# Shaping an antibody Fv against a HicA toxin

The binder covers a surface of a bacterial HicA-family addiction module toxin where strands and a connecting loop lie beside helices. Charged side chains share this patch with glycines that leave the backbone exposed.

Target sequence: MPKLPHISGREAVRALQKLGFEVARQKGSHIVMKRGSDGCVVPNHPEIKTGTLAGVLRQAGVSADEFIAAL

Starting antibody Fv: VH: EVKLVESEGGLVQPGSSMKFSCTASGFTFEEDNMAWVRQVPGKGLEWVANINVVIDDDDYLDSLKSRFIISRDNAKNILYLQMSSLKSEDTATYYCARIRRKLGIDYWGQGTTLTVSS VL: DIVMTQSQKFMSTSVGDRVSVTCKASQNVLNFLAWYQQKPGQSPKALIYSASTRLSGVPDRFTGSGSGTDFTLTINNVQSEDLAYFCQQSLSTSYTFGGGTKLEIK

Here is the predicted structure of the unmutated complex.
């Protein structure tokens, strides 16, 4: 598994949008995203812990390679 | 073995309400997205509604949103479709469907027929 | 909503032929495209997902290709039971289907 970068919630959202996700709504400090039947919840923090980001990608069904290529 | 079994269909008059159920077995029901799809005679397949378990959200065909409600009972492994103010154009075979990530629909029920006629 | 168009409603063919069923999306759906087969009196059956990946148990005579807006289901060695095919986009939450293509076997 490639090493995930230290990025912001907004950067993660932008990368996921390039992969076809859309912002569905914001619930507090969390951004809910959809892509058809896929979904994920991104913490809107200045820096997402890499473990948390890995969890977001698993939830979304997005590989680390695929995500990094969309940054 | 995955099974999706829809409740019995029927003949109803316009303006009536009806509720379909779909009993699921052979998989962890609460973990999967579920949908209702209908096939209108002479037309084709239409997505009616779905539940997204990851983000706890429902999607509907825009024209049906005011009259149809999708819901589920995870304790009983049942998916529901509540239909109200039924019209003749709602006449169709309704399929319960399981959605898998990236697969779209991988299992379809046998279908149940609703006829809305005066 | 993303409109899925199967411009050929009916196609005449013979057992053993190779046919191509086309599907066009009104906007880019990446590879989020599925194909379904429906035989008379049966519910639809999933054949292809992600534009080109066959589901387990689907014969290799079914081949999906394309991406973006233009997609093709190629059916080699057409059988007498091959009847109707539908495409569906799964990128957006409207999950729209094509109108279907029915094979008329002669």
């Amino acid at each position: 598994m490639p090493k995930l970068p230290h990025i912001s919630g907004r950067e993660a959202v932008r990368a996921l949008q390039k992969l076809g996700f859309e912002v569905a709504r914001q619930k507090g400090s969390h951004i809910v995203m959809k892509r058809g039947s896929d979904g994920c919840v991104v913490p809107n923090h200045p820096e997402i812990k890499t473990g948390t980001l890995a969890g977001v990608l698993r939830q979304a069904g997005v590989s680390a390679d695929e995500f990094i290529a969309a940054l | 073995e995955v099974k999706l079994v829809e409740s019995e269909g029927g003949l109803v008059q316009p303006g009536s309400s009806m509720k379909f159920s779909c009993t699921a077995s052979g998989f962890t029901f609460e973990e999967d997205n579920m949908a209702w799809v209908r096939q209108v005679p002479g037309k084709g397949l239409e997505w009616v509604a779905n539940i997204n378990v990851v983000i706890d959200d429902d999607d509907y065909l825009d024209s049906l949103k005011s009259r149809f409600i999708i819901s589920r009972d995870n304790a009983k492994n049942i998916l529901y479709l509540q239909m109200s103010s039924l019209k003749s154009e709602d006449t169709a075979t309704y399929y319960c469907a399981r959605i898998r990530r990236k697969l779209g629909i991988d299992y379809w029920g046998q279908g149940t027929t609703l006829t809305v006629s005066s | 909503d993303i409109v899925m168009t199967q411009s050929q409603k009916f196609m005449s063919t013979s057992v053993g032929d190779r046919v191509s069923v086309t599907c066009k999306a009104s906007q880019n759906v990446l590879n989020f495209l599925a194909w379904y087969q429906q035989k008379p009196g049966q519910s639809p059956k999933a054949l292809i997902y992600s534009a080109s990946t066959r589901l387990s148990g689907v014969p290799d005579r079914f081949t999906g290709s394309g991406s973006g807006t233009d997609f093709t289901l190629t059916i080699n060695n057409v059988q007498s039971e091959d009847l109707a095919y539908f495409c569906q986009q799964s990128l957006s939450t409207s999950y729209t289907f094509g109108g279907g293509t029915k094979l008329e076997i002669k």

All structures and outcomes here come from prediction, and no change in binding has been measured in a laboratory. Numbering runs sequentially along each chain, without an antibody numbering scheme. Binder residues carry VH or VL, and unprefixed residues belong to the target. Each design is built on the best design so far and compared with it.

## VH D57Y, VH K102R and VL L30P

VH D57 (CDR-H2) forms salt bridges with R25 and K34. VH K102 (CDR-H3) hydrogen-bonds to the G61 backbone near the like-charged R35, and VL L30 (CDR-L1) grazes L19 and G20. What happens with tyrosine, arginine and proline in their respective places?

The predicted effect is strongly negative, and no reliable binding position emerges. Removing an acid that faces basic residues is a plausible cause, but the substitutions cannot be separated.

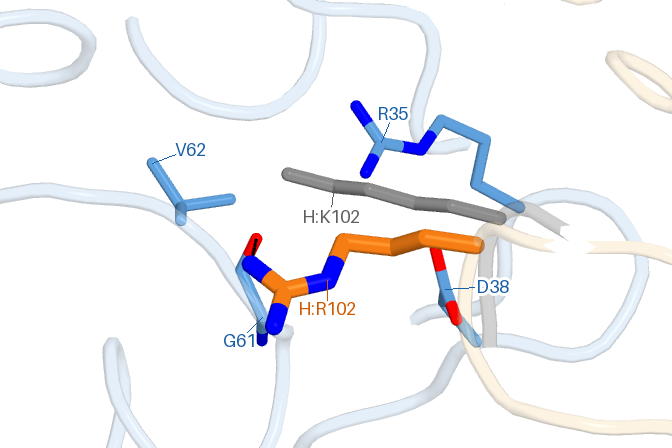
VH K102R with R35, D38, G61 and V62, showing the old side chain in gray, the new one in orange and target residues in blue. Only one of the repeated predictions is pictured each time, with dashes for its possible hydrogen bonds; some don't hold up in repeat predictions, and the text doesn't count them.

## VH I99G and VL F32N

VH I99 (CDR-H3) rests against S37, and VL F32 (CDR-L1) against R35. How do glycine and asparagine compare?

They have a negative predicted effect. VL N32 still lies against R35 and adds a hydrogen bond to it, while VH G99 makes no lasting contact. Losing the side chain that covers S37 may be the greater cost.

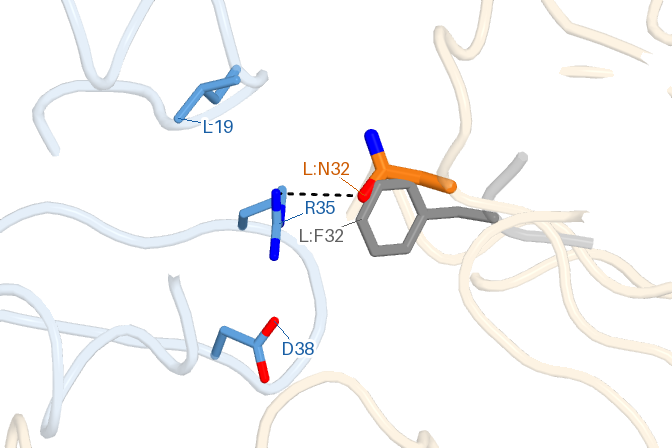
VL F32N near L19, R35 and D38.

## VH D57E and VL L91F

VH D57 pairs with R25 and K34. VL L91 (CDR-L3) sits against G20 and R35, with a backbone hydrogen bond to G36. What follows from a longer acid and an aromatic ring?

The prediction is negative, with the Fv's placement left uncertain. Both substitutions preserve chemical character but add size, so fit may matter at one or both sites.

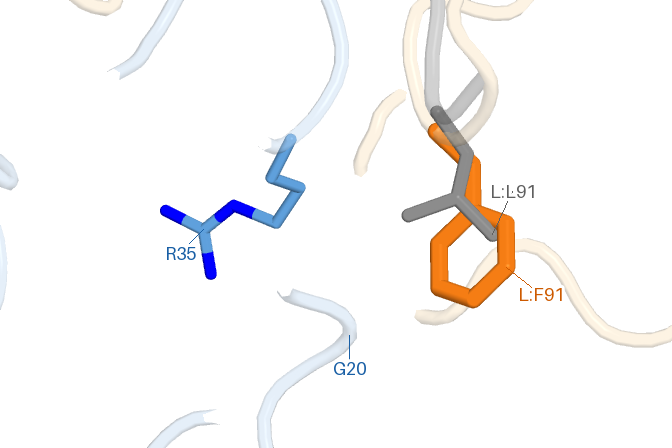
VL L91F beside G20 and R35.

## VH D59Y, VL L91F and VL T93H

VH D59 (CDR-H2) forms a salt bridge with K34, VL L91 contacts G20, R35 and G36, and VL T93 (CDR-L3) touches G36. How does the design fare with a ring at each position?

A large negative effect is predicted, and the complex cannot be modelled with confidence. The lost charge pair or crowding around G36 could be responsible.

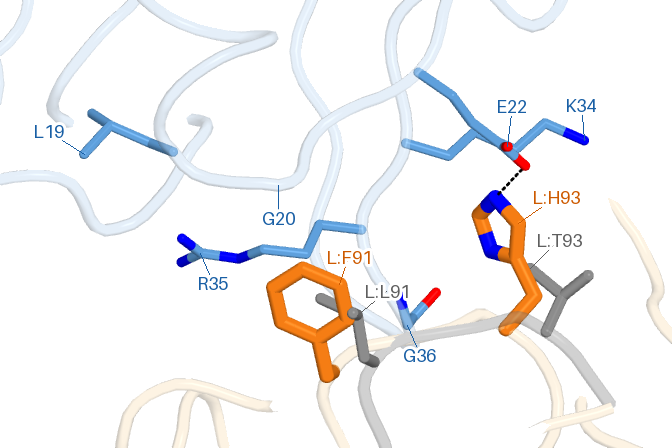
VL L91F and VL T93H with nearby G20, K34, R35 and G36.

## VH N33G, VH N52D and VL L30R

VH N33 (CDR-H1) and VH N52 (CDR-H2) hydrogen-bond to the S37 backbone, while VL L30 lightly touches L19 and G20. What do glycine, aspartate and arginine do here?

Their predicted effect is strongly negative, leaving no dependable arrangement to inspect. Neither glycine nor aspartate offers the side-chain hydrogen-bond donor of asparagine, although the new arginine could also contribute.

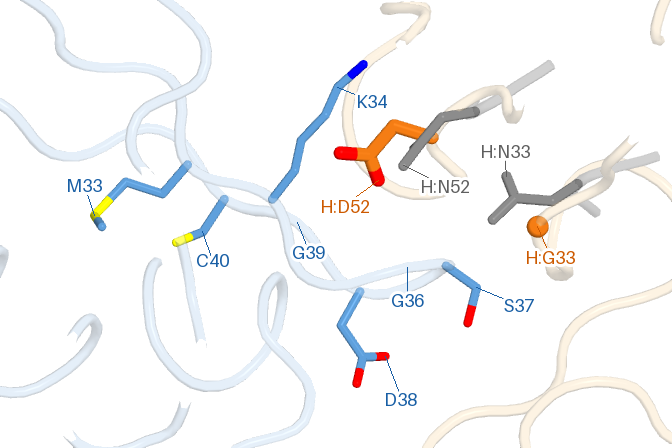
VH N52D and VH N33G around G36, S37, D38 and G39.

## VH I55L and VH D57T

VH I55 (CDR-H2) lies against V32, K34 and G39, and its backbone hydrogen-bonds to R25. VH D57 pairs with R25 and K34. What is the result of leucine and threonine?

The predicted effect is negative. VH L55 keeps the packing and reaches C40 but loses the hydrogen bond, and VH T57 only brushes K34. The missing salt bridges probably outweigh any added packing.

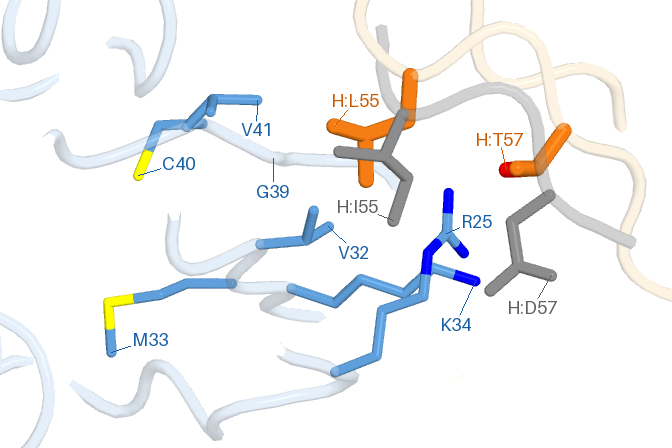
VH I55L and VH D57T facing R25, V32, K34, G39 and C40.

## VH R101K and VL L91D

VH R101 (CDR-H3) hydrogen-bonds to the backbone of R58 and Q59 and rests on G61. VL L91 lies against G20 and R35. How do lysine and aspartate perform?

The computed effect is large and negative, with no trustworthy binding position. Aspartate might seem a partner for R35, but it gives up leucine's nonpolar surface. Either substitution could be at fault.

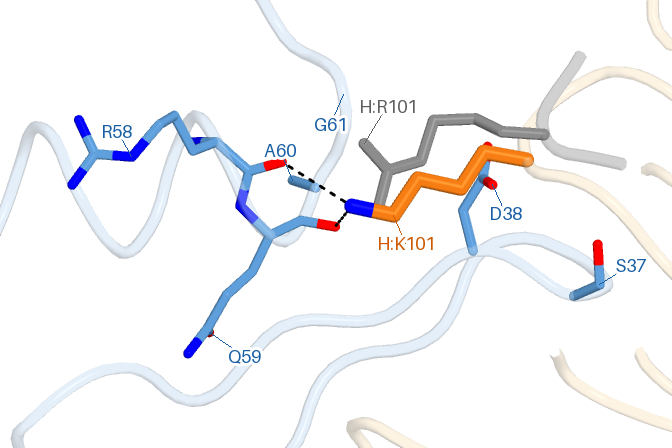
VH R101K near D38, R58, Q59, A60 and G61.

## VH D56I and VH R101K

VH D56 (CDR-H2) has no persistent target contact, and VH R101 engages R58, Q59 and G61. What happens when isoleucine accompanies the lysine?

This pair has a negative predicted effect. VH I56 stays clear of the target. VH K101 lies against D38, Q59 and A60, keeping the Q59 hydrogen bond but not the one to R58, and VH D57 loses its salt bridge with K34. Lysine may bridge backbone groups less well than arginine, though its share is unknown.

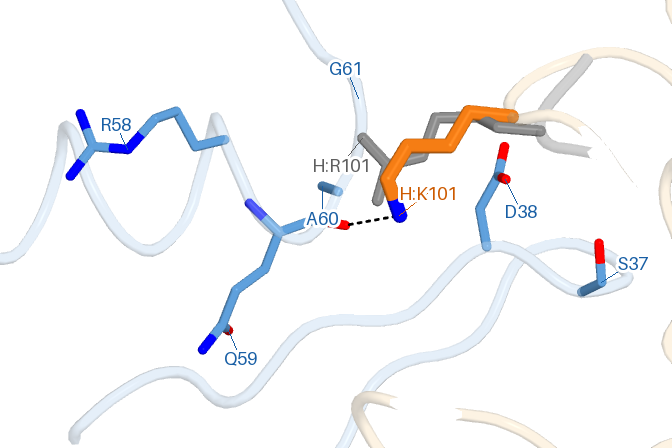
VH R101K alongside D38, R58, Q59 and A60.

## VH D59E and VL L30P

VH D59 pairs with K34, and VL L30 skims L19 and G20. What comes of lengthening the acid and introducing proline?

The effect is predicted to be negative, and the binding arrangement is uncertain. Glutamate could misplace the charge, or proline could distort CDR-L1.

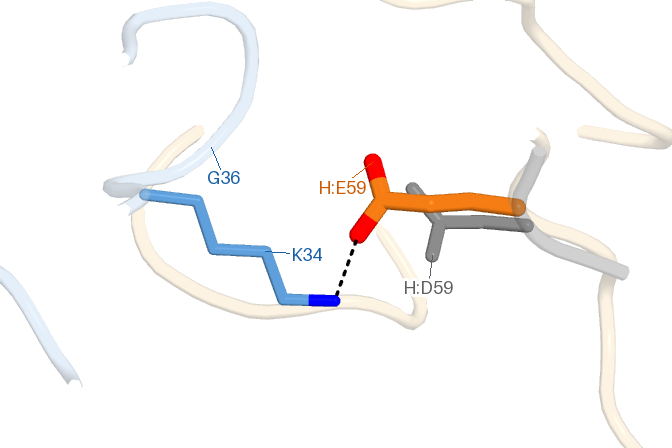
VH D59E near K34 and G36.

## VH E30S and VH I99L

VH E30 (CDR-H1) makes no stable target contact, and VH I99 rests on S37. How do serine and leucine compare?

The predicted effect is positive, and both substitutions are carried forward. VH S30 remains out of contact, while VH L99 still covers S37. VH R101 gains a hydrogen bond to the A60 backbone, and VL T93 shifts from G36 to K34. Leucine's shape may seat the loops better, but serine could contribute too.

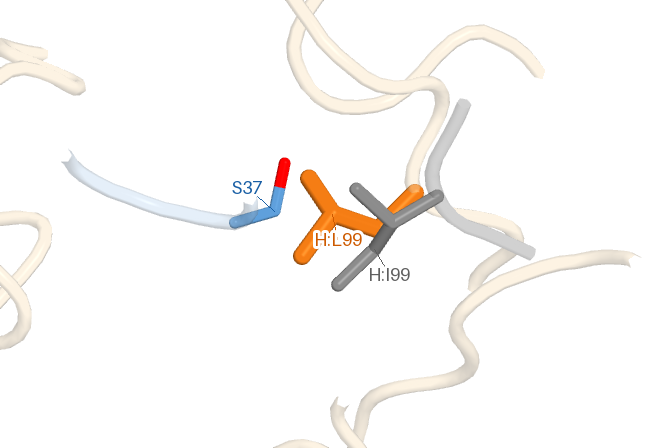
VH I99L beside S37.

## VL Y95L

VL Y95 (CDR-L3) touches G36 and hydrogen-bonds to the backbone of G36 and S37. What does leucine do in its place?

It has a strongly positive predicted effect and joins the best design so far. VL L95 packs against G36 and S37 without hydrogen bonds, and VH N33 and VH N52 lose theirs to S37. Meanwhile, VH D56 gains salt bridges with R25 and K27. The smaller side chain probably lets the Fv settle with its acidic CDR-H2 better placed against the basic strand.

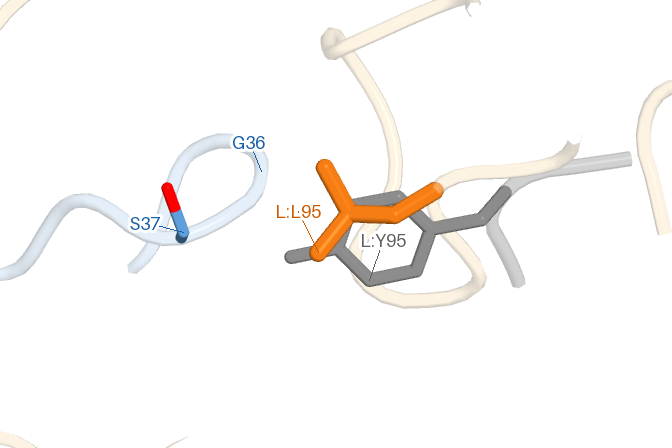
VL Y95L next to G36 and S37.

## VH N52S and VH K102Y

VH N52 now only grazes S37, D38 and G39. VH K102 has a backbone hydrogen bond to D38 and a salt bridge with E66. What follows from serine and tyrosine?

The prediction is sharply negative, and no convincing complex forms in the model. Tyrosine may be too bulky here, or serine too short to support the neighboring loop.

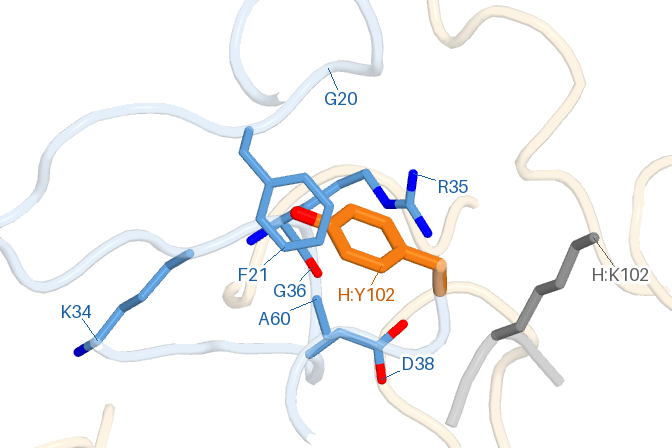
VH K102Y, laid onto the earlier design's pose, near K34, R35, G36 and D38.

## VH N52Y

VH N52 makes only light contact with S37, D38 and G39. How does tyrosine alone change things?

A large negative effect is predicted. VH Y52 presses against K34, S37 and D38 and hydrogen-bonds to the G36 backbone, but VH D56 loses its salt bridges with R25 and K27. The ring seems to gain local contacts by displacing a more useful arrangement.

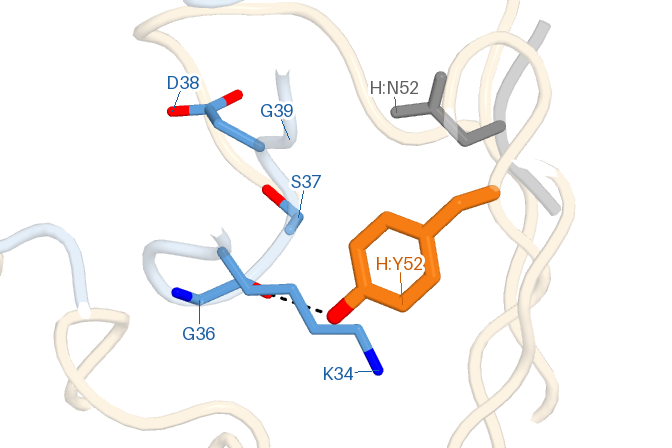
VH N52Y among K34, G36, S37, D38 and G39.

## VH V54P, VH I55T and VL F32N

VH V54 (CDR-H2) touches Q59, VH I55 lies against V32, K34 and G39, and VL F32 rests on R35. What do proline, threonine and asparagine bring?

Together they have a strongly negative predicted effect. VH P54 keeps Q59, VH T55 gains a backbone hydrogen bond to R25 but leaves K34, and VL N32 hardly reaches R35. The VH D56 salt bridges disappear, suggesting that CDR-H2 has been disturbed.

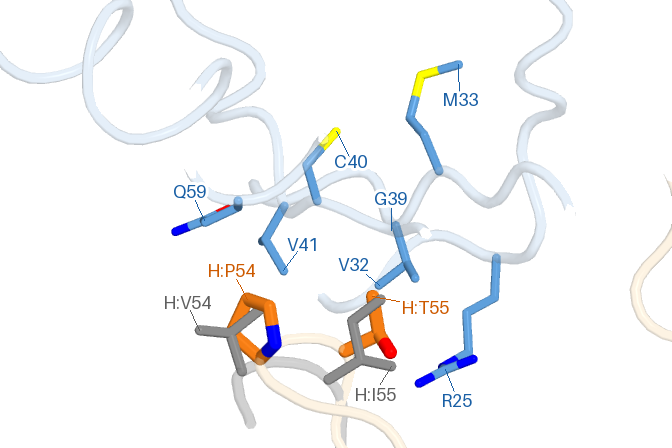
VH I55T and VH V54P near R25, V32, G39 and Q59.

## VH V54P and VL L95Y

VH V54 contacts Q59, and VL L95 covers G36 and S37. What happens with proline and a return to tyrosine?

The computed effect is strongly negative. VL Y95 recovers its hydrogen bonds to the G36 and S37 backbone, but VH P54 loses steady contact, VH I55 leaves V32 and K34, and VH D56 parts from R25. This fits the earlier preference for leucine, though proline may add to the loss.

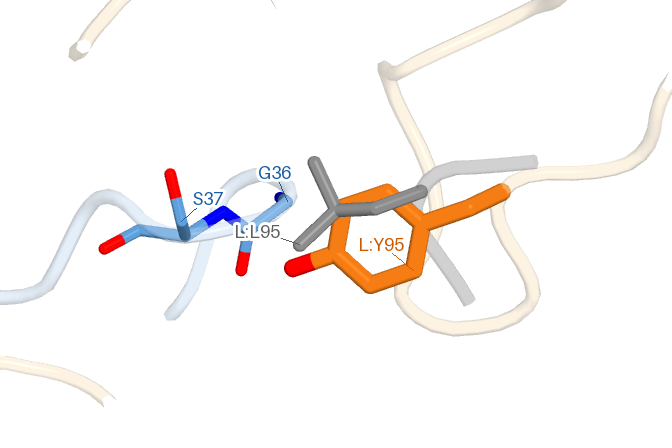
VL L95Y beside G36 and S37.

## VH R101Y

VH R101 lies against Q59 and G61 and hydrogen-bonds to the Q59 backbone. How does tyrosine compare?

Its predicted effect is negative. VH Y101 retains those contacts and adds D38 and A60, while VH L99 comes away from S37. That loss may matter, or arginine's charge may suit the backbone carbonyls at this helix end. The contacts do not settle it.

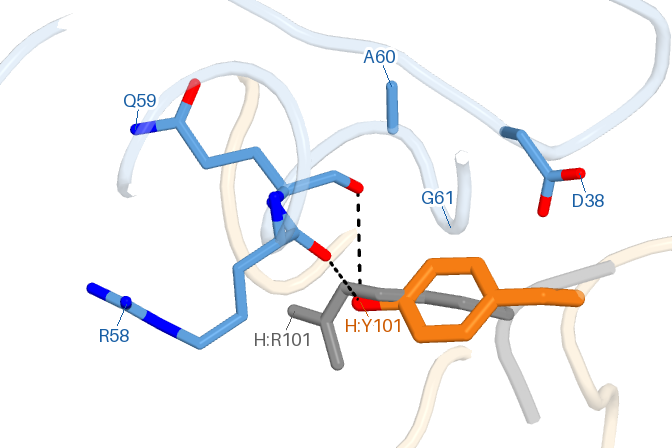
VH R101Y with D38, Q59, A60 and G61.

## VH K102G, VL F32N and VL S90L

VH K102 bonds to D38 through its backbone and pairs with E66. VL F32 rests on R35, and VL S90 (CDR-L3) brushes R35 and G36. What results from glycine, asparagine and leucine?

The predicted effect is positive, and all are carried forward. VH G102 keeps the D38 bond without the salt bridge, while VL N32 and VL L90 touch the target only lightly. VH N52 regains its S37 hydrogen bond and VL L30 settles against L19, although VH R101 loses its Q59 hydrogen bond. Less bulk near R35 may ease the fit, but no substitution earns individual credit.

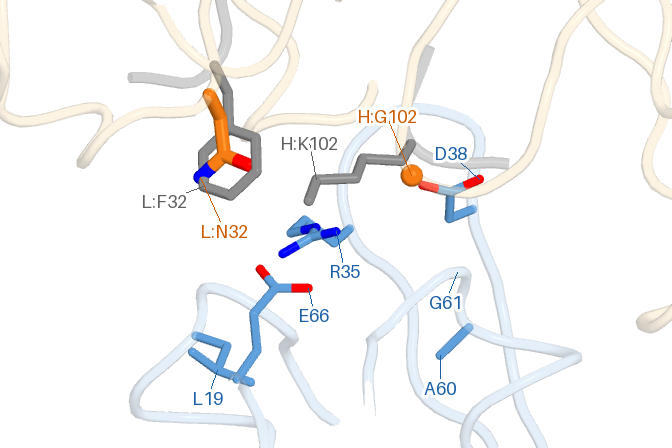
VH K102G and VL F32N near L19, R35, D38 and E66.

## VH R100E

VH R100 (CDR-H3) makes glancing contact with D38. What does reversing its charge do?

The predicted effect is essentially neutral, so arginine stays. VH E100 likewise only grazes D38, suggesting that this charge matters little to the interface.

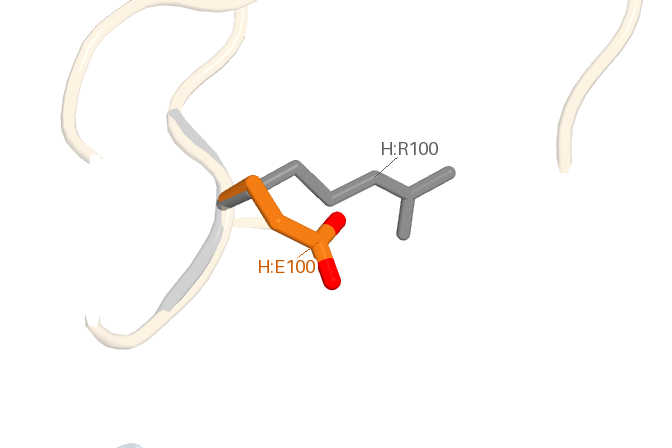
VH R100E, with no target residue close enough to be drawn.

## The resulting design

The best design overall carries VH E30S, VH I99L, VH K102G, VL F32N, VL S90L and VL Y95L. Its interface is modelled with confidence, and its predicted effect relative to the start is strongly positive.

Final sequence: VH: EVKLVESEGGLVQPGSSMKFSCTASGFTFSEDNMAWVRQVPGKGLEWVANINVVIDDDDYLDSLKSRFIISRDNAKNILYLQMSSLKSEDTATYYCARLRRGLGIDYWGQGTTLTVSS VL: DIVMTQSQKFMSTSVGDRVSVTCKASQNVLNNLAWYQQKPGQSPKALIYSASTRLSGVPDRFTGSGSGTDFTLTINNVQSEDLAYFCQQLLSTSLTFGGGTKLEIK

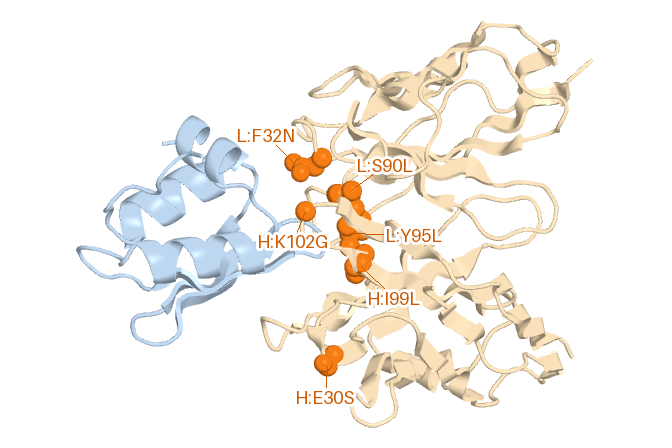
The whole final complex, with the target in pale blue, the binder in pale orange and side chains that differ from the start as orange spheres.

## What this target wants from a binder

The predictions favor short acidic side chains facing the basic strands: VH D56 and VH D57 at R25, and VH D57 and VH D59 at K34. Beside them, nonpolar VH I55 covers V32 and K34, while VH V54 and VH R101 meet Q59.

Around G36 and S37, the models favor moderate aliphatic side chains at VH 99, VL 91 and VL 95, with the clearest evidence for leucine at VL 95. VH N52 hydrogen-bonds to the S37 backbone, the backbones of VL L91 and VH G102 bond to G36 and D38, and VL L30 rests on L19.

The predictions argue against tyrosine at VH 52, VH 101 and VL 95, even where it adds contacts. More tentatively, because these changes come in combinations, they discourage removing or lengthening the CDR-H2 acids, enlarging VL 91, or placing proline at VH 54 or VL 30. They favor a compact fit around the G36 and S37 loop that leaves the acids within reach of R25 and K34.